Stepwise Substitutions in a Nanobody Against a Flavobacteriaceae CPCC Family Cysteine-Rich Protein

The target was a CPCC family cysteine-rich protein from Flavobacteriaceae, of which the sequence studied may be a single domain.

Target sequence: MERQQAIEEYSKIKLTELSQKERAEQLEVMTLEDWSDMDEWNSLPKSIQKEFEYGVEIKNPQSEKYNSVLMIWLKYSLQSVTNEFLSEKLNIDTIIGEPVELESCPCCGYRTIGERGNYDICKVCWWEDDGQDNQHSEQVMGGPNYGISLVMGRYNYLVYGLYDPKRTDLMEKKAEEREYKRGRIFEIIDNEYLVEKGTDWRWKITIA

Starting nanobody, numbered sequentially along the chain: EVQLVESGGGLVQAGGSLRLSCVASGITISDNKMAWYRQPPGNERDWVATILDTILFYADSVKGRFTVSRDNAKNTLYLQMNSLEPEDTATYYCWDLDDNIWGQGTLVTVSS

Co-folded model of the target and the binder:
Amino acid sequence: MERQQAIEEYSKIKLTELSQKERAEQLEVMTLEDWSDMDEWNSLPKSIQKEFEYGVEIKNPQSEKYNSVLMIWLKYSLQSVTNEFLSEKLNIDTIIGEPVELESCPCCGYRTIGERGNYDICKVCWWEDDGQDNQHSEQVMGGPNYGISLVMGRYNYLVYGLYDPKRTDLMEKKAEEREYKRGRIFEIIDNEYLVEKGTDWRWKITIA
Amino acid sequence: EVQLVESGGGLVQAGGSLRLSCVASGITISDNKMAWYRQPPGNERDWVATILDTILFYADSVKGRFTVSRDNAKNTLYLQMNSLEPEDTATYYCWDLDDNIWGQGTLVTVSS
């Protein structure tokens, strides 16, 4: 199966799995985003496009007329997912084509970040990439990750599954790790050091 | 089909012990990051413990009373709970962090 066909088929499944609440929330988010660079968006009926260009409240988010809108978002969100994951979810043998290459999240190491330092949110660990990396990992930067340094985000991800263990509301939204390729590997060694495999970087764990 | 199934919950007196099991099927959990969470009635899920490779992490409220272990031959995660307190009353869930799969939970009720 060609990769874009597999993405289409899996997106159709995901569309049917959206709850009424998830559907409404996602359509609202899309009223705040600019989709005008996408050919598929520009092929939608102009009346539908206008409902999103002005940020107007979506009065009937359950209407089937928005299925094509949600399909655009779903397919876009799957462009970097591994062929192995798609094959498994679709129960097919072979997918032809390659995922869009992404950068490694500096917190969990999975390839979920488009451009480093552009505030992309990692779907695996929920870290928002402010451009921090190993050289500044111990600093709290006062940005979108609140009071959490990158090194603490790495520790929290490894132990609790998210960069911030207080964000229990995000556990259900977290992507599977196998959904994405792994680019960087962070480990706890001997309950003493947090390390990045294949580099000189390490942090002595100072958490009681 | 990939599943985690918890068992071993029930009613126990304060000071008692229970051992919870989480049996995995359709996946192998021996090398995965695994955790126990609990949800007290009417409250949010709270972290209890994590096993990361051979390293064990515990919430302060359960340290010294609870022990996580894993039996790779049985593809099973355990939570040994000793010196149980009424505040330990909750539905207990196992979580495969690598695959983001939750069990359905097992209810533990600790009576005073």

Every structure here was computed, and every statement about binding was likewise derived from the scoring of predicted interfaces, not from measurement.

In the first step, F57A was predicted to impair binding, and by a large margin. Phe57 lies in the second binding loop (CDR2) of the nanobody, where its ring packed against Tyr155 and Val159 on a target helix and Ile188 on a neighbouring strand. With alanine there, no dependable placement of the binder was predicted. The likely reason is the loss of a large aromatic surface from an apolar patch. The starting design remained the running best.

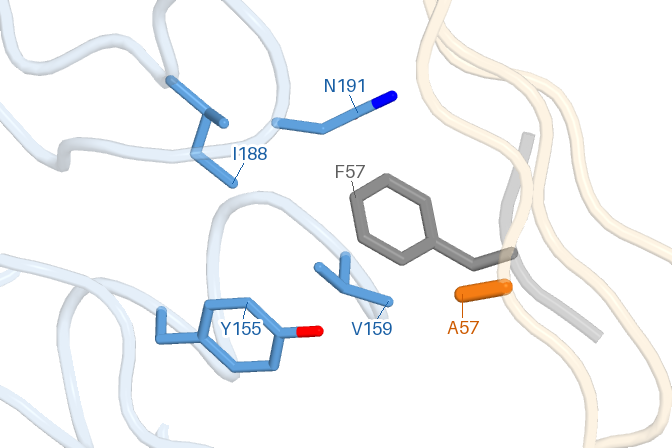
Close-up of F57A, with target residues Tyr155, Val159, Ile188 and Asn191 in blue, the old side chain in gray and the new one in orange. Each close-up shows one of several predicted models, with close polar atoms joined by dashes; the description keeps to bonds found in a majority of the models.

In the second step the binder was changed by T50N/D98G. What followed for predicted binding was severe impairment. Thr50, in CDR2, had hydrogen-bonded through its side chain to the backbone of the target's Val159 and packed on that residue. Asp98, in the third loop (CDR3), had paired backbone to backbone with the target's Glu177, its own negative charge close to that of the glutamate. Neither contact could be traced afterwards, because the predicted pose was unreliable. The two substitutions came together, so the damage cannot be assigned to either, and the pair was dropped.

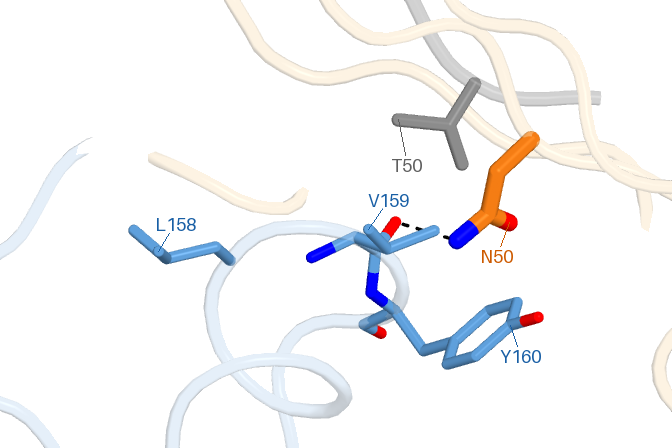
Close-up of T50N, with target residues Leu158, Val159 and Tyr160.

For K33A/I55N, the model showed an interface with the target that was greatly weakened. Lys33, in the first loop (CDR1), had formed a salt bridge with the target's Glu177, and Ile55, in CDR2, had packed on the target's Ile188. Alanine carries no charge to answer the glutamate, and asparagine is a polar replacement for an apolar side chain, so either change could plausibly have cost binding. The step did not separate them, and again no trustworthy pose emerged. The starting design was kept.

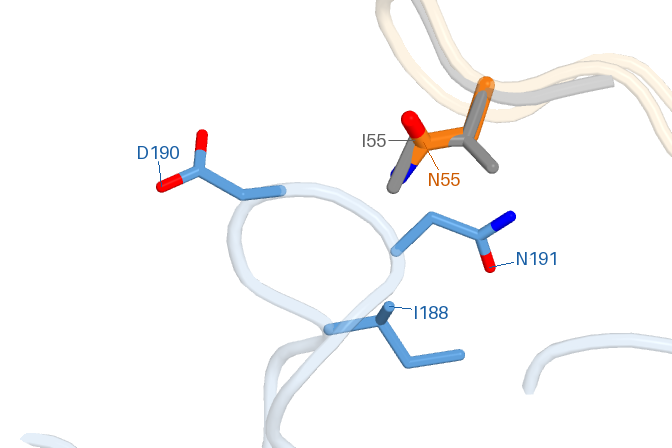
Close-up of I55N, laid onto the earlier design's pose, with target residues Ile188, Asp190 and Asn191.

Affinity for the target after K33R was predicted to be much improved. The arginine kept the salt bridge to the target's Glu177 and added side-chain hydrogen bonds to the backbone of Tyr157 and Leu158, another to the side chain of Tyr157, and packing on that tyrosine. Leu97 of the binder also came to rest on the target's Tyr160. The gain probably reflects arginine's larger polar group, which can hold several partners at once while staying positive; its new proximity to the target's Lys174 was evidently tolerated. K33R was carried forward in the running best.

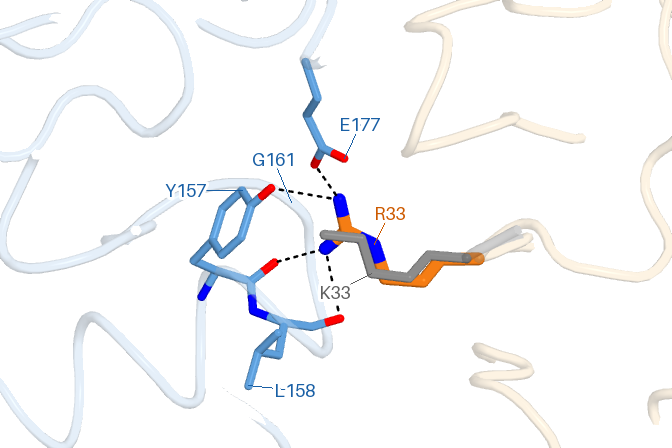
Close-up of K33R, with target residues Tyr157, Leu158, Gly161 and Glu177.

L52I was predicted to make no real difference to binding. Leu52, in CDR2, had only slight contact with the target's Leu158 and Ile188. Isoleucine touched the same two residues just as lightly, along with Val159. The two side chains are equally apolar and similar in size, which is likely why so little changed. The substitution was not adopted.

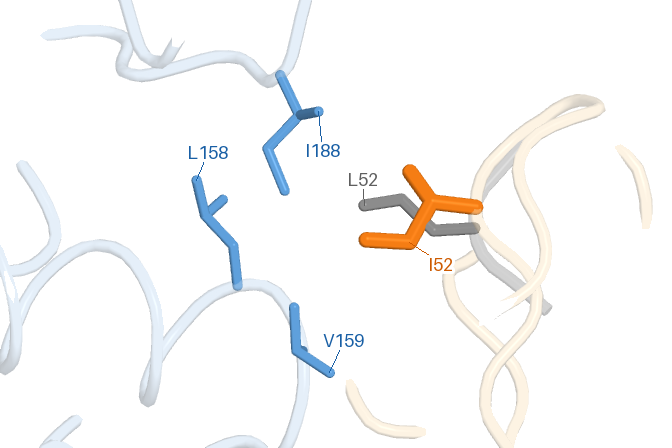
Close-up of L52I, with target residues Leu158, Val159 and Ile188.

The binder was next changed by R33K/N100Y. What followed for predicted binding was a large impairment. The first substitution undid the arginine at position 33, with its contacts to the target's Tyr157, Leu158 and Glu177. The second replaced Asn100, a CDR3 residue whose side chain had hydrogen-bonded to the backbone of the target's Lys174 and packed on it. The starting design had carried lysine at 33 and still gave a confident interface, so the bulky tyrosine may have contributed to the collapse of the pose, but the pair leaves this open. The running best was unchanged.

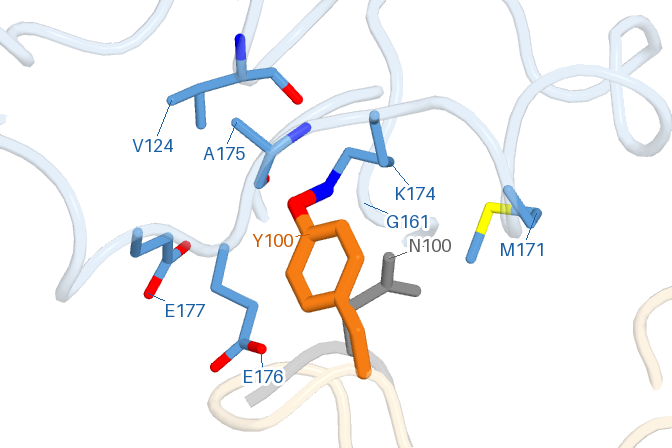
Close-up of N100Y, with target residues Val124, Gly161, Met171, Lys174, Ala175, Glu176 and Glu177.

For S30G, the model left the interface with the target intact. Ser30 belongs to CDR1 but had no steady contact with the target, and the glycine had none either. With nothing at the interface to gain or lose, a flat result is unsurprising. Serine was retained.

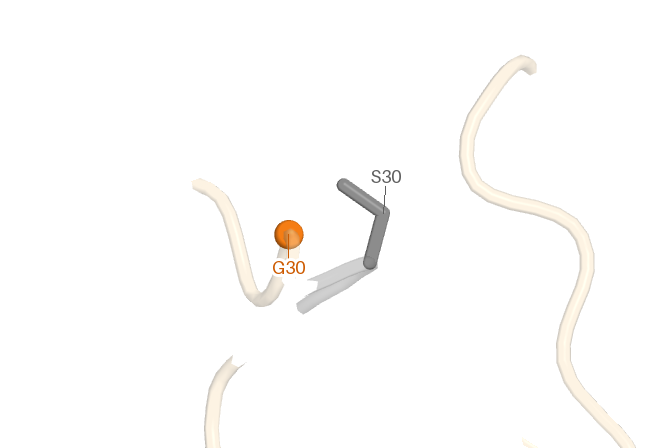
Close-up of S30G, where no target residue lies close enough to be drawn.

Affinity for the target after T50K/L97M was predicted to be much reduced. Thr50 had the side-chain bond to the backbone of the target's Val159 described above. Leu97, in CDR3, had packed on the target's Tyr160 and Gly161, while its backbone hydrogen-bonded to Lys174. No reliable pose survived the double change. Lysine is long and charged, a doubtful substitute for a small side chain resting on a valine, but leucine 97 was altered in the same step and its share is unknown. Neither substitution was kept.

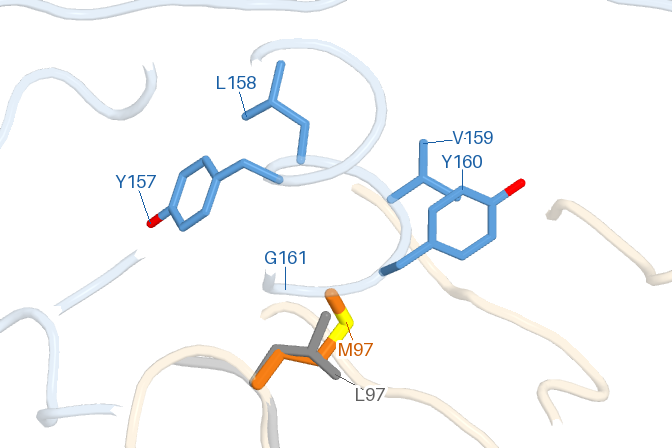
Close-up of L97M, laid onto the earlier design's pose, with target residues Tyr157, Leu158, Val159, Tyr160 and Gly161.

L52Y was likewise predicted to make no real difference to binding. On paper the tyrosine did more than the leucine it replaced: it packed on the target's Leu158 and Ile188 and hydrogen-bonded through its side chain to the backbone of Ile188. The contacts do not explain why these additions brought no predicted benefit. Leucine stayed in the running best.

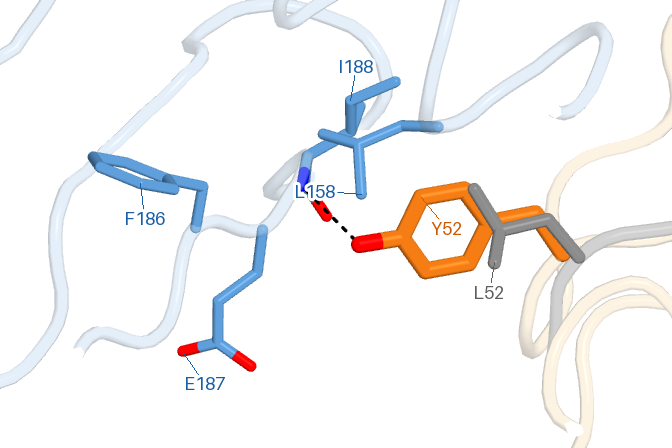
Close-up of L52Y, with target residues Leu158, Phe186, Glu187 and Ile188.

The binder was then changed by T50A/N100T. What followed for predicted binding was severe impairment. Alanine cannot make the side-chain hydrogen bond by which Thr50 had reached the backbone of the target's Val159. Threonine at 100 replaced the asparagine that had bonded to the backbone of the target's Lys174. Either loss might have mattered, yet the binder's placement was no longer predicted with confidence, and the two effects cannot be told apart. The running best stood.

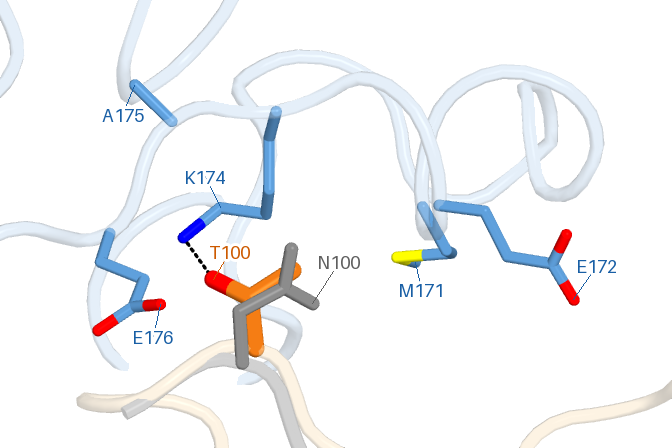
Close-up of N100T, with target residues Met171, Glu172, Lys174, Ala175 and Glu176.

For L97G/D99V, the model left the interface with the target about as strong as before, although many contacts moved. Gly97 lost the leucine's packing and its backbone bond to the target's Lys174. Asp99, also in CDR3, had formed a salt bridge with the target's Arg178 while sitting near the like charge of Glu176; valine merely packed on the arginine. The binder's Asp98 lost its backbone pairing with Glu177, Arg33 lost its bond to the Tyr157 side chain, and Trp95 gained packing on Tyr160. Gains and losses may have offset one another, but the contacts do not settle it. The pair was set aside.

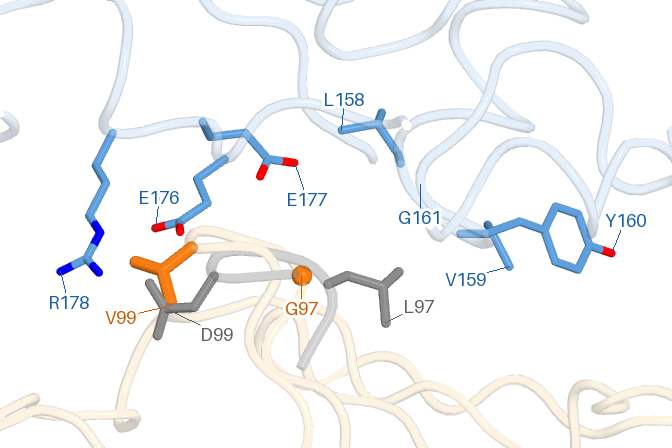
Close-up of L97G/D99V, with target residues Leu158, Val159, Tyr160, Gly161, Glu176, Glu177 and Arg178.

Affinity for the target after I55R/F57L was predicted to be much reduced. Arg55 still packed on the target's Ile188 and Asn191, and even gained a hydrogen bond to Asn191. Leu57 kept its packing on Val159 but lost Tyr155. Elsewhere, the binder's Arg33 gave up its bond to the backbone of Leu158, and Trp95 its packing on Gly161. The smaller, non-aromatic side chain at 57 is a plausible cause, consistent with the alanine result there, though I55R was never tested alone. Both positions kept their earlier residues.

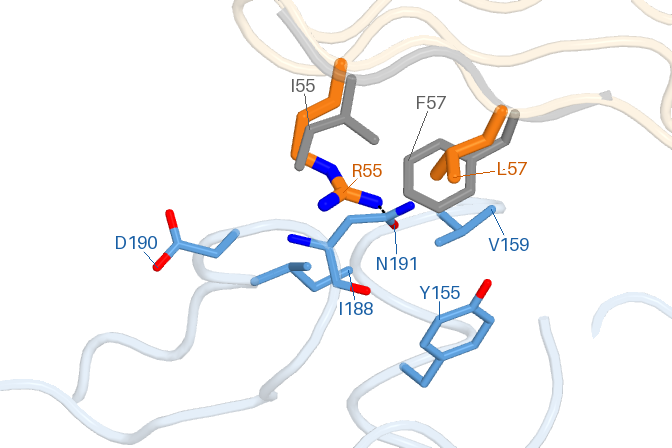
Close-up of I55R/F57L, with target residues Tyr155, Val159, Ile188, Asp190 and Asn191.

L97I/D98N was predicted to strengthen binding. Ile97 kept its packing on the target's Gly161 and its backbone bond to Lys174, while giving up Tyr160. Asn98 kept the backbone pairing with the target's Glu177 and now packed on it. Arg33 lost its contacts with the Tyr157 side chain, whereas Arg45, Leu52 and Phe57 of the binder gained packing on Met171, Ile188 and Ile188 respectively. Removing a negative charge beside a glutamate may have helped, but the substitutions were not separated. Both entered the running best.

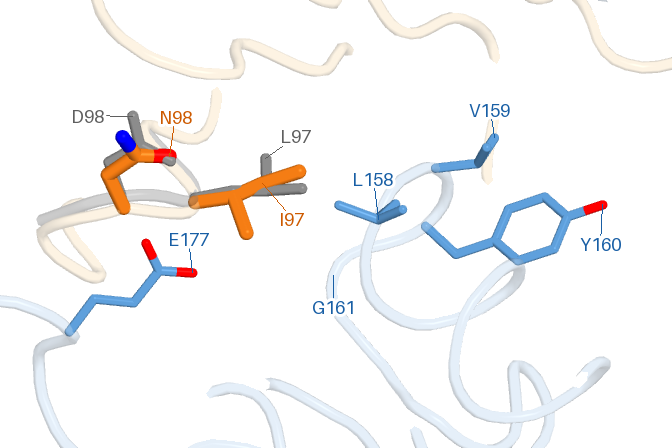
Close-up of L97I/D98N, with target residues Leu158, Val159, Tyr160, Gly161 and Glu177.

The binder was changed by T28D. What followed for predicted binding was no net effect. Thr28, in CDR1, had no steady contact with the target, and the aspartate made none. The added negative charge apparently lay too far from the interface to matter. Threonine was retained.

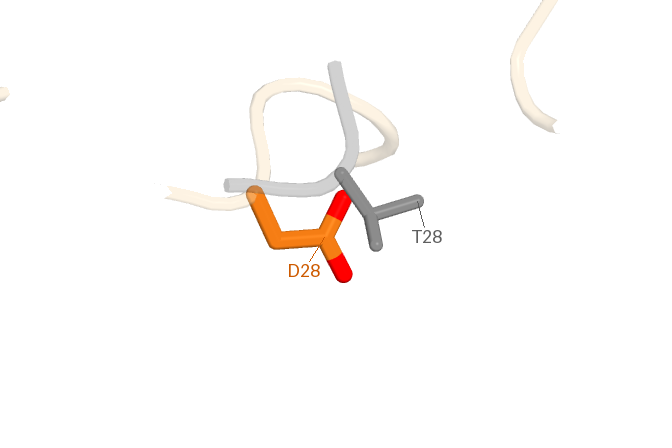
Close-up of T28D, where no target residue lies close enough to be drawn.

For R33Q/I97W, the model showed an interface with the target that was greatly weakened. Arg33 had bonded to the backbone of the target's Tyr157 and Leu158, packed on Leu158 and bridged to Glu177. Glutamine is polar but uncharged, so it could not have kept that salt bridge. Tryptophan is far bulkier than the isoleucine that had packed on the target's Gly161. Either could have contributed to the loss of a dependable pose, and the pair was rejected.

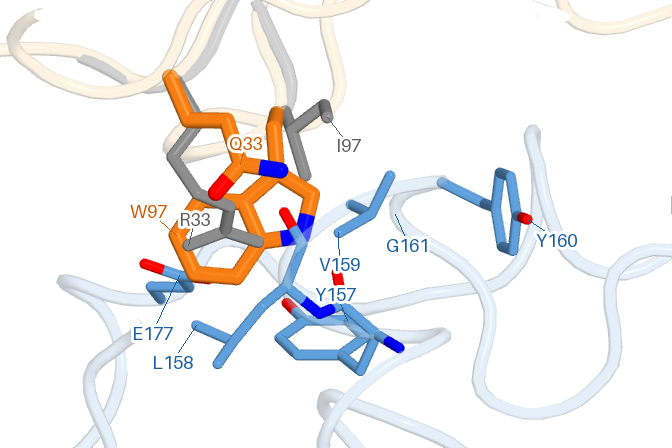
Close-up of R33Q/I97W, laid onto the earlier design's pose, with target residues Tyr157, Leu158, Val159, Tyr160, Gly161 and Glu177.

Affinity for the target after L52I/D99Y was predicted to be improved. Ile52 made only light contact with the target's Leu158 and Ile188. Tyr99 exchanged the aspartate's salt bridge with Arg178 for packing on the same residue, and removed a negative charge from beside Glu176. Phe57 lost its contact with Tyr155. Because L52I alone had been neutral in an earlier background, the gain more likely came from the tyrosine, whose broad aromatic face can lie against an arginine, but this remains an inference. Both substitutions were carried forward.

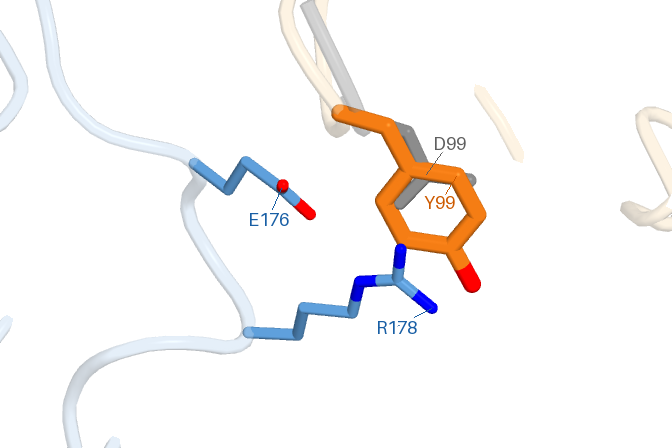
Close-up of D99Y, with target residues Glu176 and Arg178.

I52F/I55L was predicted to impair binding. Phe52 packed on the target's Leu158 but no longer touched Ile188, and Leu55 kept Ile188 but lost Asn191. The binder's Arg45 also lost its packing on Met171. These losses agree with the direction of the result, without showing which substitution was responsible. The running best was left as it was.

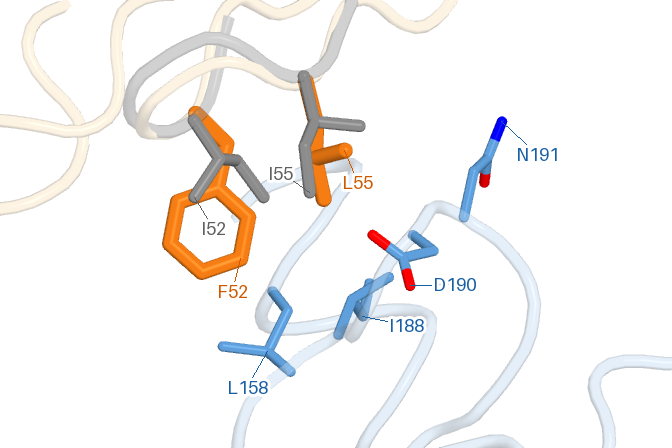
Close-up of I52F/I55L, with target residues Leu158, Ile188, Asp190 and Asn191.

The best design overall was therefore the one reached with L52I/D99Y. It carried K33R, L52I, L97I, D98N and D99Y, and was predicted to bind far better than the starting nanobody.

Final design: EVQLVESGGGLVQAGGSLRLSCVASGITISDNRMAWYRQPPGNERDWVATIIDTILFYADSVKGRFTVSRDNAKNTLYLQMNSLEPEDTATYYCWDINYNIWGQGTLVTVSS

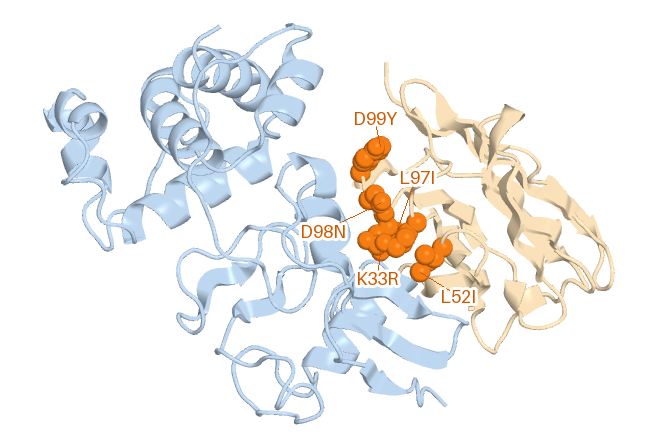
The whole final complex, with the target in pale blue, the binder in pale orange, and the side chains that differ from the start as orange spheres.

Taken together, the predictions favor a binder that places a positive, multiply bonding side chain at position 33, facing the target's Glu177 and the backbone of Tyr157 and Leu158. Arginine was the clear choice over lysine; alanine and glutamine appeared only in failing pairs. Position 57 calls for a large aromatic side chain against Val159 and Ile188, and trimming it to alanine was costly by itself. Threonine at 50 and asparagine at 100, each bonding to the target's backbone, are best left alone, since every pair that altered them fared much worse, though neither was tested singly. Isoleucine at 55 deserves the same caution.

In CDR3, the predictions favor isoleucine at 97 with asparagine at 98, an uncharged partner for Glu177, and tyrosine at 99 against Arg178, although these gains came from pairs. Position 52 accepts leucine, isoleucine or tyrosine about equally and offers little by itself, while positions 28 and 30 lie outside the contact area. What the predictions advise against is losing the positive charge at 33, shrinking the aromatic at 57, and, more tentatively, placing negative charge beside Glu176 and Glu177.